# Side-chain replacements in a nanobody against a thioredoxin family protein

The target was a thioredoxin family protein from Mucilaginibacter sp.

Target sequence: MNKKLQLNLLSLSWLIFFLNLPLIGKSQINTKPAAQINFVKSSWAQALKKAKEEHKYVFVDAYATWCAPCRQMKETTFKNKEVAAFFNKNFINLAIDAEKGEGIELAEKWGLESYPTVYILNSKGVIISTKEGLTDAADMIRFGKSALVN

Starting nanobody, numbered sequentially along the chain: QVQLQESGGGLVQAGDSLRLSCAASGRDLEKFHFGWFRQAPGKEREFVAGISATRGFTHYADFVKGRFTISRDNVKNTVYLQMNSLKPEDTAVYYCAAIDPERANDDDPEFEYWGQGTQVTVSS

Backbone model:
Amino acid sequence: MNKKLQLNLLSLSWLIFFLNLPLIGKSQINTKPAAQINFVKSSWAQALKKAKEEHKYVFVDAYATWCAPCRQMKETTFKNKEVAAFFNKNFINLAIDAEKGEGIELAEKWGLESYPTVYILNSKGVIISTKEGLTDAADMIRFGKSALVN
Amino acid sequence: QVQLQESGGGLVQAGDSLRLSCAASGRDLEKFHFGWFRQAPGKEREFVAGISATRGFTHYADFVKGRFTISRDNVKNTVYLQMNSLKPEDTAVYYCAAIDPERANDDDPEFEYWGQGTQVTVSS
Repeated sequence: MNKKLQLNLLSLSWLIFFLNLPLIGKSQINTKPAAQINFVKSSWAQALKKAKEEHKYVFVDAYATWCAPCRQMKETTFKNKEVAAFFNKNFINLAIDAEKGEGIELAEKWGLESYPTVYILNSKGVIISTKEGLTDAADMIRFGKSALVN
Repeated sequence: QVQLQESGGGLVQAGDSLRLSCAASGRDLEKFHFGWFRQAPGKEREFVAGISATRGFTHYADFVKGRFTISRDNVKNTVYLQMNSLKPEDTAVYYCAAIDPERANDDDPEFEYWGQGTQVTVSS
């Protein structure tokens, strides 16, 4: 049993469920993920194009799936309300699996040595700032703000 | 299959250093990711450090705070954990573990191969 099967069952009943259950109306609005960093689902090249169009830098989370501190950062720091609000407003946010696909070459290009590592890059793909290791919310906000001064 | 044997545990004083070794045997060892885990009495096993196959990329649990270093020697097929500035809270059985990179790509990756463990005891 996996998430796919549960989603199919939910999608079948959601149309009727929403019509028959008074929505906890503000809950529907709250399903928008304002409480986490919204990572774009795009390639590196597409993220750079979006960054250029929006006049923003790119924030990158370079991770591996088997990396426990990477998962911890995803479940804590990246879900902190202040971090999410700040990064969603100021950056194009991209998560890169450094062991798959284009992430392999990007990790080499960026000189990745440890997980997690976060980068801020300009819209030309030049590294502005780097921070290695599990980073808490306060340090992450300082990291992001520091990059925007330049 | 992969077999793992830890060594180097013992009794030390707070502030001391200790180096654990994990001798690996089996096929295609250079392709595996390795990790160290620990389990204190009455607690669940917890991740300590990991090192990737491809470039030796490392990662550490938050409680490590720069005190421990994982490394691997692909010639000797040995993984090390250098533990500095040891604290009584580091007292635990330490386990070496390995994961196949194909299994590491799963949504909930689990280490497949485990050693028998080595005891580290840090007295105050």

Nothing here was measured; all structures and binding effects were computational predictions.

## 1. T54->I

Binder T54, in CDR2, had no persistent contact with the target. The T54->I variant was predicted to bind about as well as the starting design, which remained the working design. Isoleucine packed against target E99 and binder P109 reached target T65, but binder H33 lost its hydrogen bond to E99. These changes may have cancelled out.

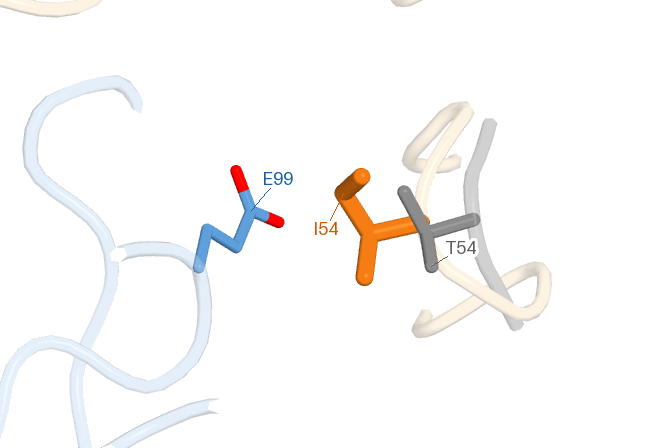
T54->I near target E99, with the old side chain gray, the new one orange and target residues blue. Throughout, dashed lines are the polar contacts of just the one model drawn; the text follows the consensus of the predictions, so the two can differ.

## 2. R55->A/F57->L/H59->Y

In CDR2, R55 formed a salt bridge with target E108, F57 lay against target A107, L112, E113 and Y115, and H59 against target W66, C67, P69 and Y115. The replacements left the predicted hold on the target looser and were discarded. No reliable pose emerged. Losing a charge, removing one ring and enlarging another could each have contributed.

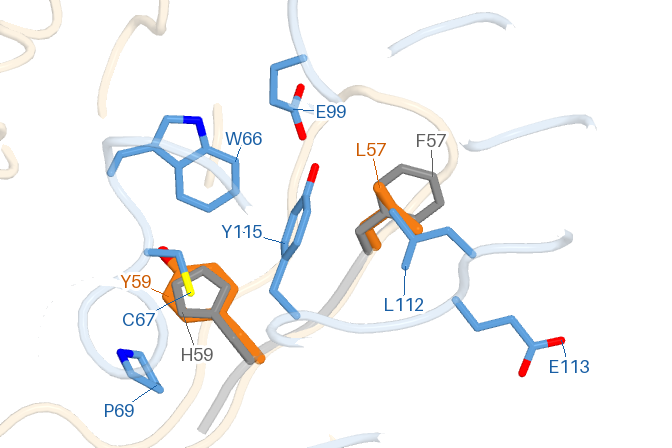
H59->Y and F57->L among target W66, P69, L112 and Y115.

## 3. F34->Y/S52->V

F34 in CDR1 only grazed target W66, whereas S52 in CDR2 packed against it. Put simply, the pair made the modelled binder stick far less tightly, and it was dropped. The complex could not be modelled confidently. Branched, nonpolar valine may have suited the small serine's place poorly, although its effect was not isolated.

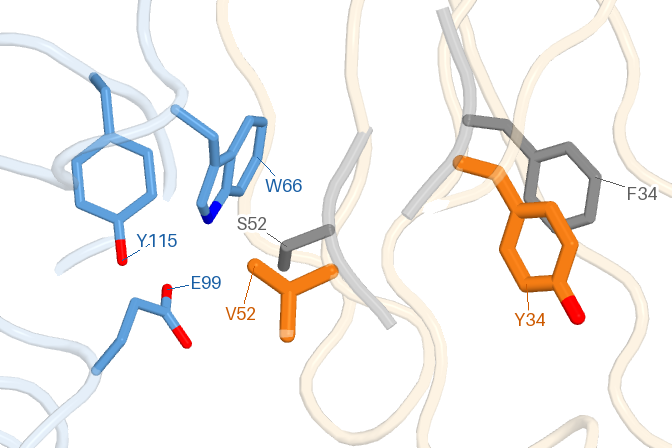
S52->V and F34->Y with target W66, E99 and Y115.

## 4. H33->F/G50->Y

H33 in CDR1 rested on target W66 and hydrogen-bonded to target E99; G50 in CDR2 scarcely met W66. Introduced together, the replacements severely compromised predicted affinity and were rejected. No dependable pose was found. Phenylalanine cannot supply histidine's hydrogen bond, and tyrosine may have lacked room where glycine had been.

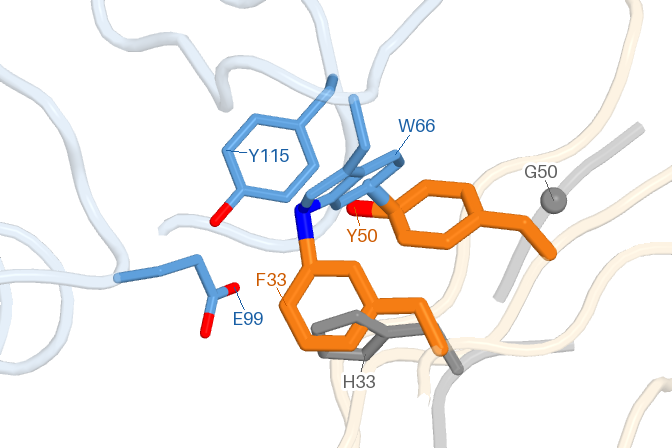
H33->F and G50->Y around target W66, E99 and Y115.

## 5. F34->Y/I51->F/F57->H

Binder F34 and I51 lay at the fringe of target W66, while F57 covered target A107, L112, E113 and Y115. This variant behaved computationally as an improved binder and became the working design.

H57 gave up A107 but kept the other contacts, adding hydrogen bonds to Y115 and the L112 backbone. Binder P109 also reached target T65. Since Y34 and F51 remained peripheral, the polar ring was a plausible but unproven source of the gain. Y34 was evidently tolerable here, which cast suspicion on valine in variant 3.

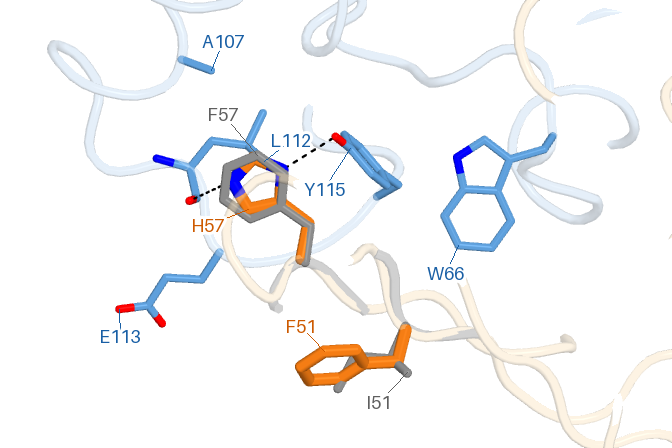
F57->H and I51->F with target W66, A107, L112, E113 and Y115.

## 6. S52->N/R55->K

Binder S52 touched target W66 and now hydrogen-bonded to target E99, while R55 paired with target E108. The variant was expected to bind less tightly than the working design and was set aside. Asparagine preserved serine's contacts, but lysine lost E108 and only brushed target I104. Binder T54 also lost the packing it had acquired on E99. Conserving charge had not conserved the salt bridge, though the larger residue at 52 might equally have caused the decline.

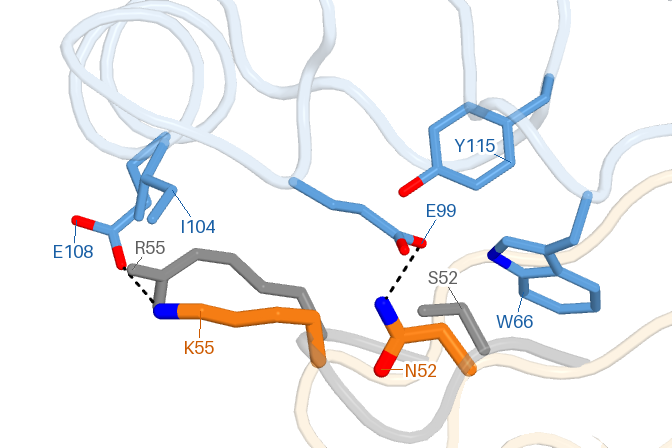
S52->N and R55->K near target W66, E99, I104 and E108.

## 7. F51->I

F51 in CDR2 made only glancing contact with target W66. Restoring isoleucine left the predicted hold essentially as it was, so the working design kept F51. I51 was just as peripheral, and binder P109 lost its contact with target T65. The ring at 51 therefore seemed unnecessary for the gain in variant 5.

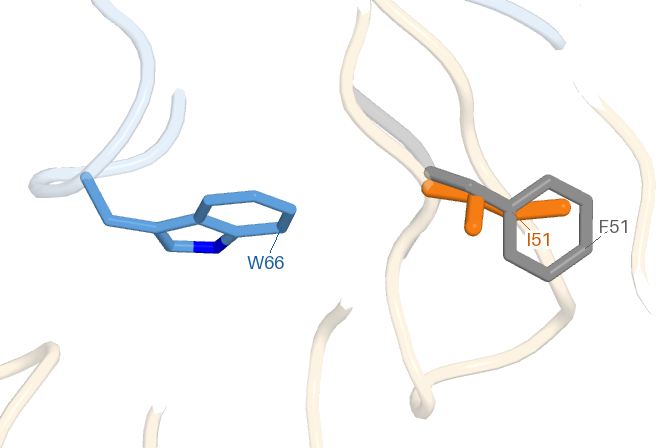
F51->I beside target W66.

## 8. D106->E

D106 in CDR3 had only marginal contact with target T65. Put simply, D106->E made the binder stick more tightly in the prediction, and it entered the working design. Glutamate carried the same charge on a longer side chain and stayed equally marginal. The contacts did not explain the improvement.

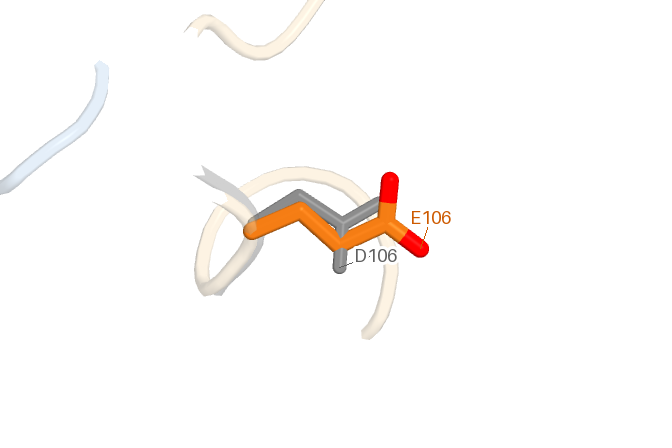
D106->E, with no target residue close enough to be drawn.

## 9. G50->A/F51->Y/N105->Y

Binder G50 and F51 skirted target W66, while N105 in CDR3 packed on target K100 and made a backbone hydrogen bond with it. Introduced into the binder, these replacements gave a much lower predicted affinity and were abandoned. No credible pose remained. As in variant 4, a side chain at 50 may have caused crowding, but either new tyrosine could also have been responsible.

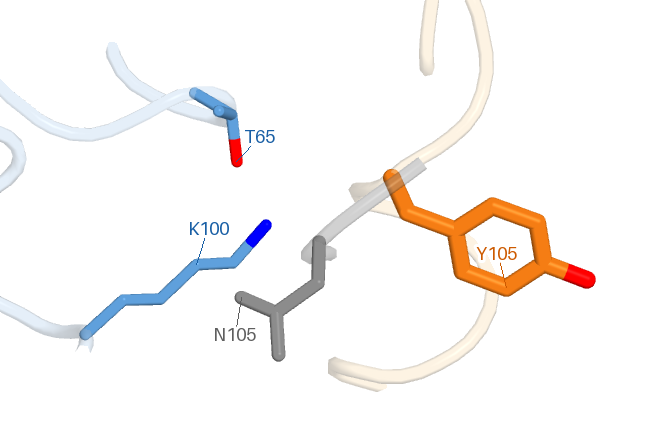
N105->Y near target T65 and K100.

## 10. F51->I/T54->I

In CDR2, F51 bordered target W66 and T54 packed on target E99. The variant behaved as an improved binder in the model and became the working design. I51 stayed peripheral and I54 packed on E99; binder H33 regained its hydrogen bond to E99, while S52 lost its packing on W66.

Isoleucine may have covered the aliphatic part of the glutamate better than threonine. Yet each replacement had been neutral alone in an earlier design, so the benefit apparently depended on the combination or its background.

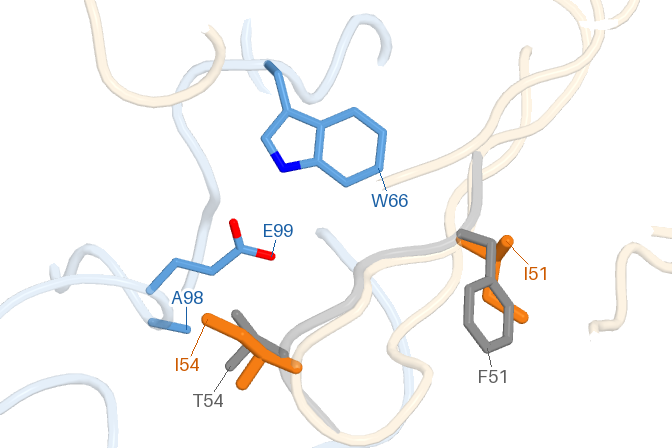
T54->I and F51->I with target W66, A98 and E99.

## 11. Y34->M/R55->G/H57->I

Binder Y34 grazed target W66, R55 paired with target E108, and H57 combined packing with hydrogen bonds to target L112 and Y115. The variant was predicted to bind about as well as the working design and was not adopted.

M34 remained marginal and G55 had no lasting contact. I57 made no hydrogen bonds but packed along target L112, E113, S114 and Y115. Either this packing offset the lost polar interactions or they had contributed little. The salt bridge was thus dispensable here, and its loss an incomplete explanation for variants 2 and 6.

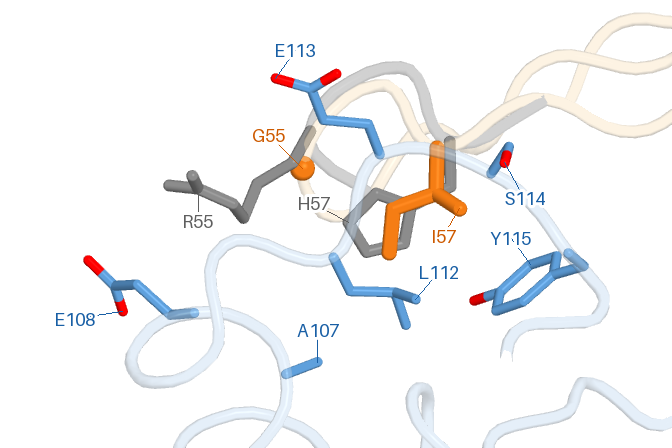
H57->I and R55->G beside target A107, E108 and L112 through Y115.

## 12. A104->S

A104 in CDR3 packed on target W66 and formed a backbone hydrogen bond with target T65. A104->S left the computed hold looser, so alanine stayed. Serine kept these contacts, while binder N105 gained a hydrogen bond to target K100 and binder D108 a salt bridge to target R71. The contacts alone did not account for the loss; placing a hydroxyl against tryptophan may have carried a desolvation cost.

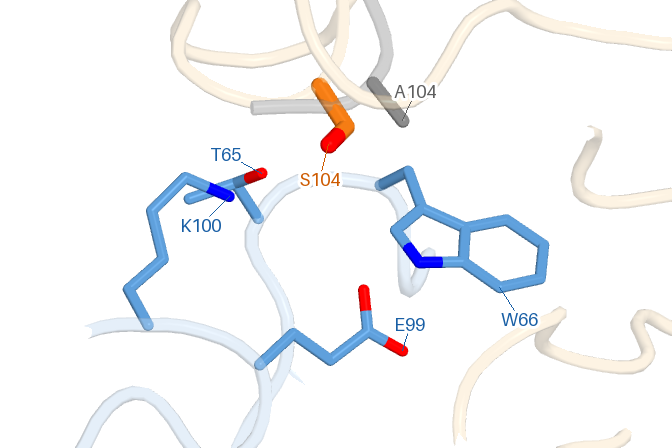
A104->S among target T65, W66, E99 and K100.

## 13. P109->L

P109 in CDR3 rested against target W66. Put simply, P109->L made the modelled binder stick less tightly, and proline was retained. Leucine touched target T65 as well as W66, and binder H33 gained a hydrogen bond and S52 a packing contact with W66. Proline's restraint on the loop may have mattered more than the added contacts.

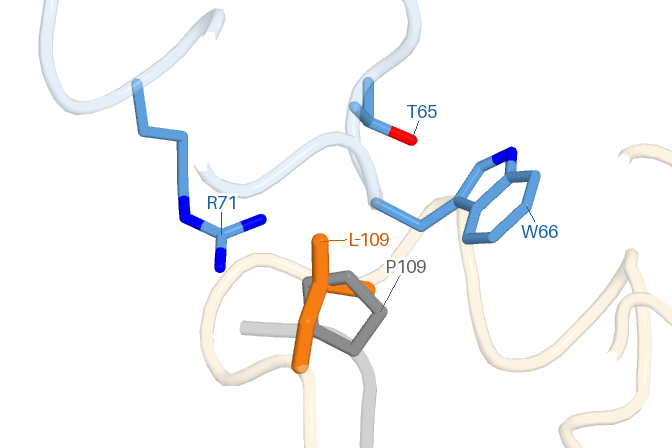
P109->L near target T65, W66 and R71.

## 14. G50->S/H57->F/T58->V

In CDR2, G50 lay just at the edge of target W66, H57 engaged target L112, E113 and Y115, and T58 hydrogen-bonded backbone to backbone with E113 and Y115. Introduced together, the replacements sharply compromised predicted affinity and were not kept. The pose was again uncertain.

Phenylalanine had been accommodated at 57 in the starting design, making the other changes likelier causes. Valine could in principle preserve backbone bonds, whereas every variant lacking G50 had fared badly.

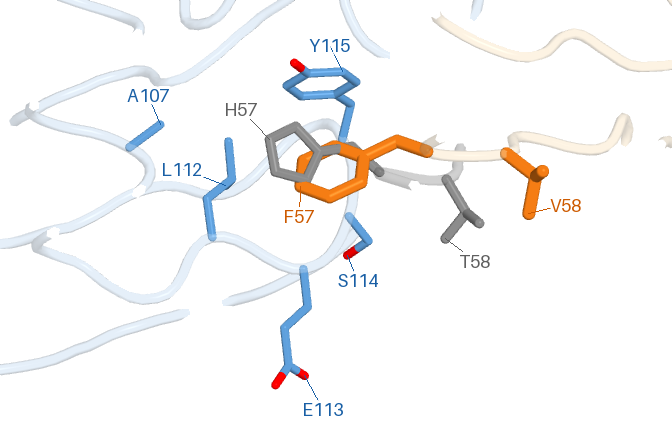
H57->F and T58->V alongside target A107 and L112 through Y115.

## 15. G56->A/H57->Y

Binder G56 lightly touched target E113, while H57 packed on target L112, E113 and Y115 and hydrogen-bonded to L112 and Y115. This variant behaved as a predicted improvement and was adopted. A56 remained peripheral. Y57 lost histidine's hydrogen bonds but extended the packing to target A107. Broader aromatic coverage may have helped, as may alanine's stiffening of the loop; the effects were not separated.

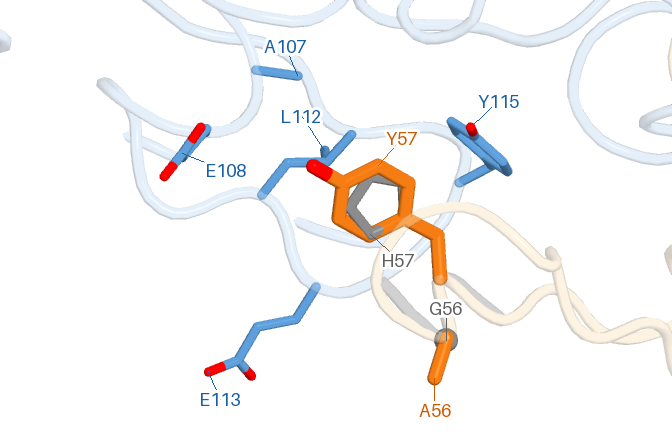
H57->Y and G56->A with target A107, E108, L112, E113 and Y115.

## What the predictions favored

Variant 15 was the best design overall, with a confidently modelled interface and far stronger predicted binding than the start. Its net replacements were F34->Y/T54->I/G56->A/F57->Y/D106->E.

Final sequence: QVQLQESGGGLVQAGDSLRLSCAASGRDLEKFHYGWFRQAPGKEREFVAGISAIRAYTHYADFVKGRFTISRDNVKNTVYLQMNSLKPEDTAVYYCAAIDPERANEDDPEFEYWGQGTQVTVSS

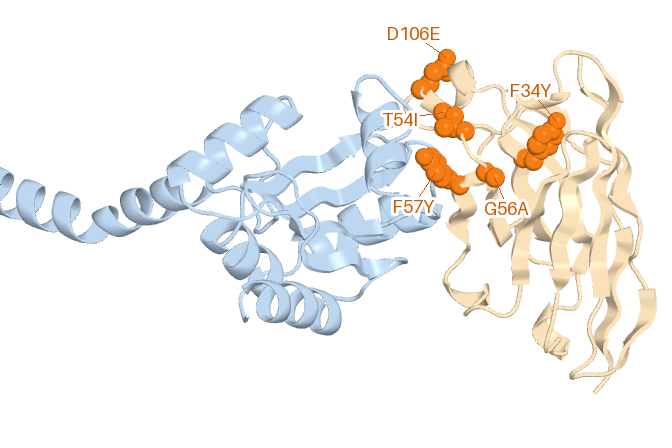
The final complex, with the target pale blue, the binder pale orange and side chains that differ from the start as orange spheres.

The predictions favored surrounding target W66 with rings and a small nonpolar side chain: binder H33, H59, P109, F111 and A104. Target E99 was served by hydrogen bonds from binder H33 and S52 and by packing from I54.

Along target L112 to Y115, the favored arrangement was backbone pairing through binder T58 and a substantial side chain at 57. Tyrosine featured in the best design, although histidine and isoleucine were also accommodated. Binder R55 paired with target E108 but was not indispensable, while binder N105 and D62 contacted target K100 and L134, respectively. Glutamate was preferred to aspartate at binder position 106 for no evident reason.

The clearest changes to avoid in the binder were serine at 104 and leucine at 109, each of which weakened predicted binding despite added contacts. Replacing G50 or enlarging S52 also appeared unfavorable, though only in combined variants. Near W66, the predictions favored keeping side chains compact wherever the starting binder already had them so.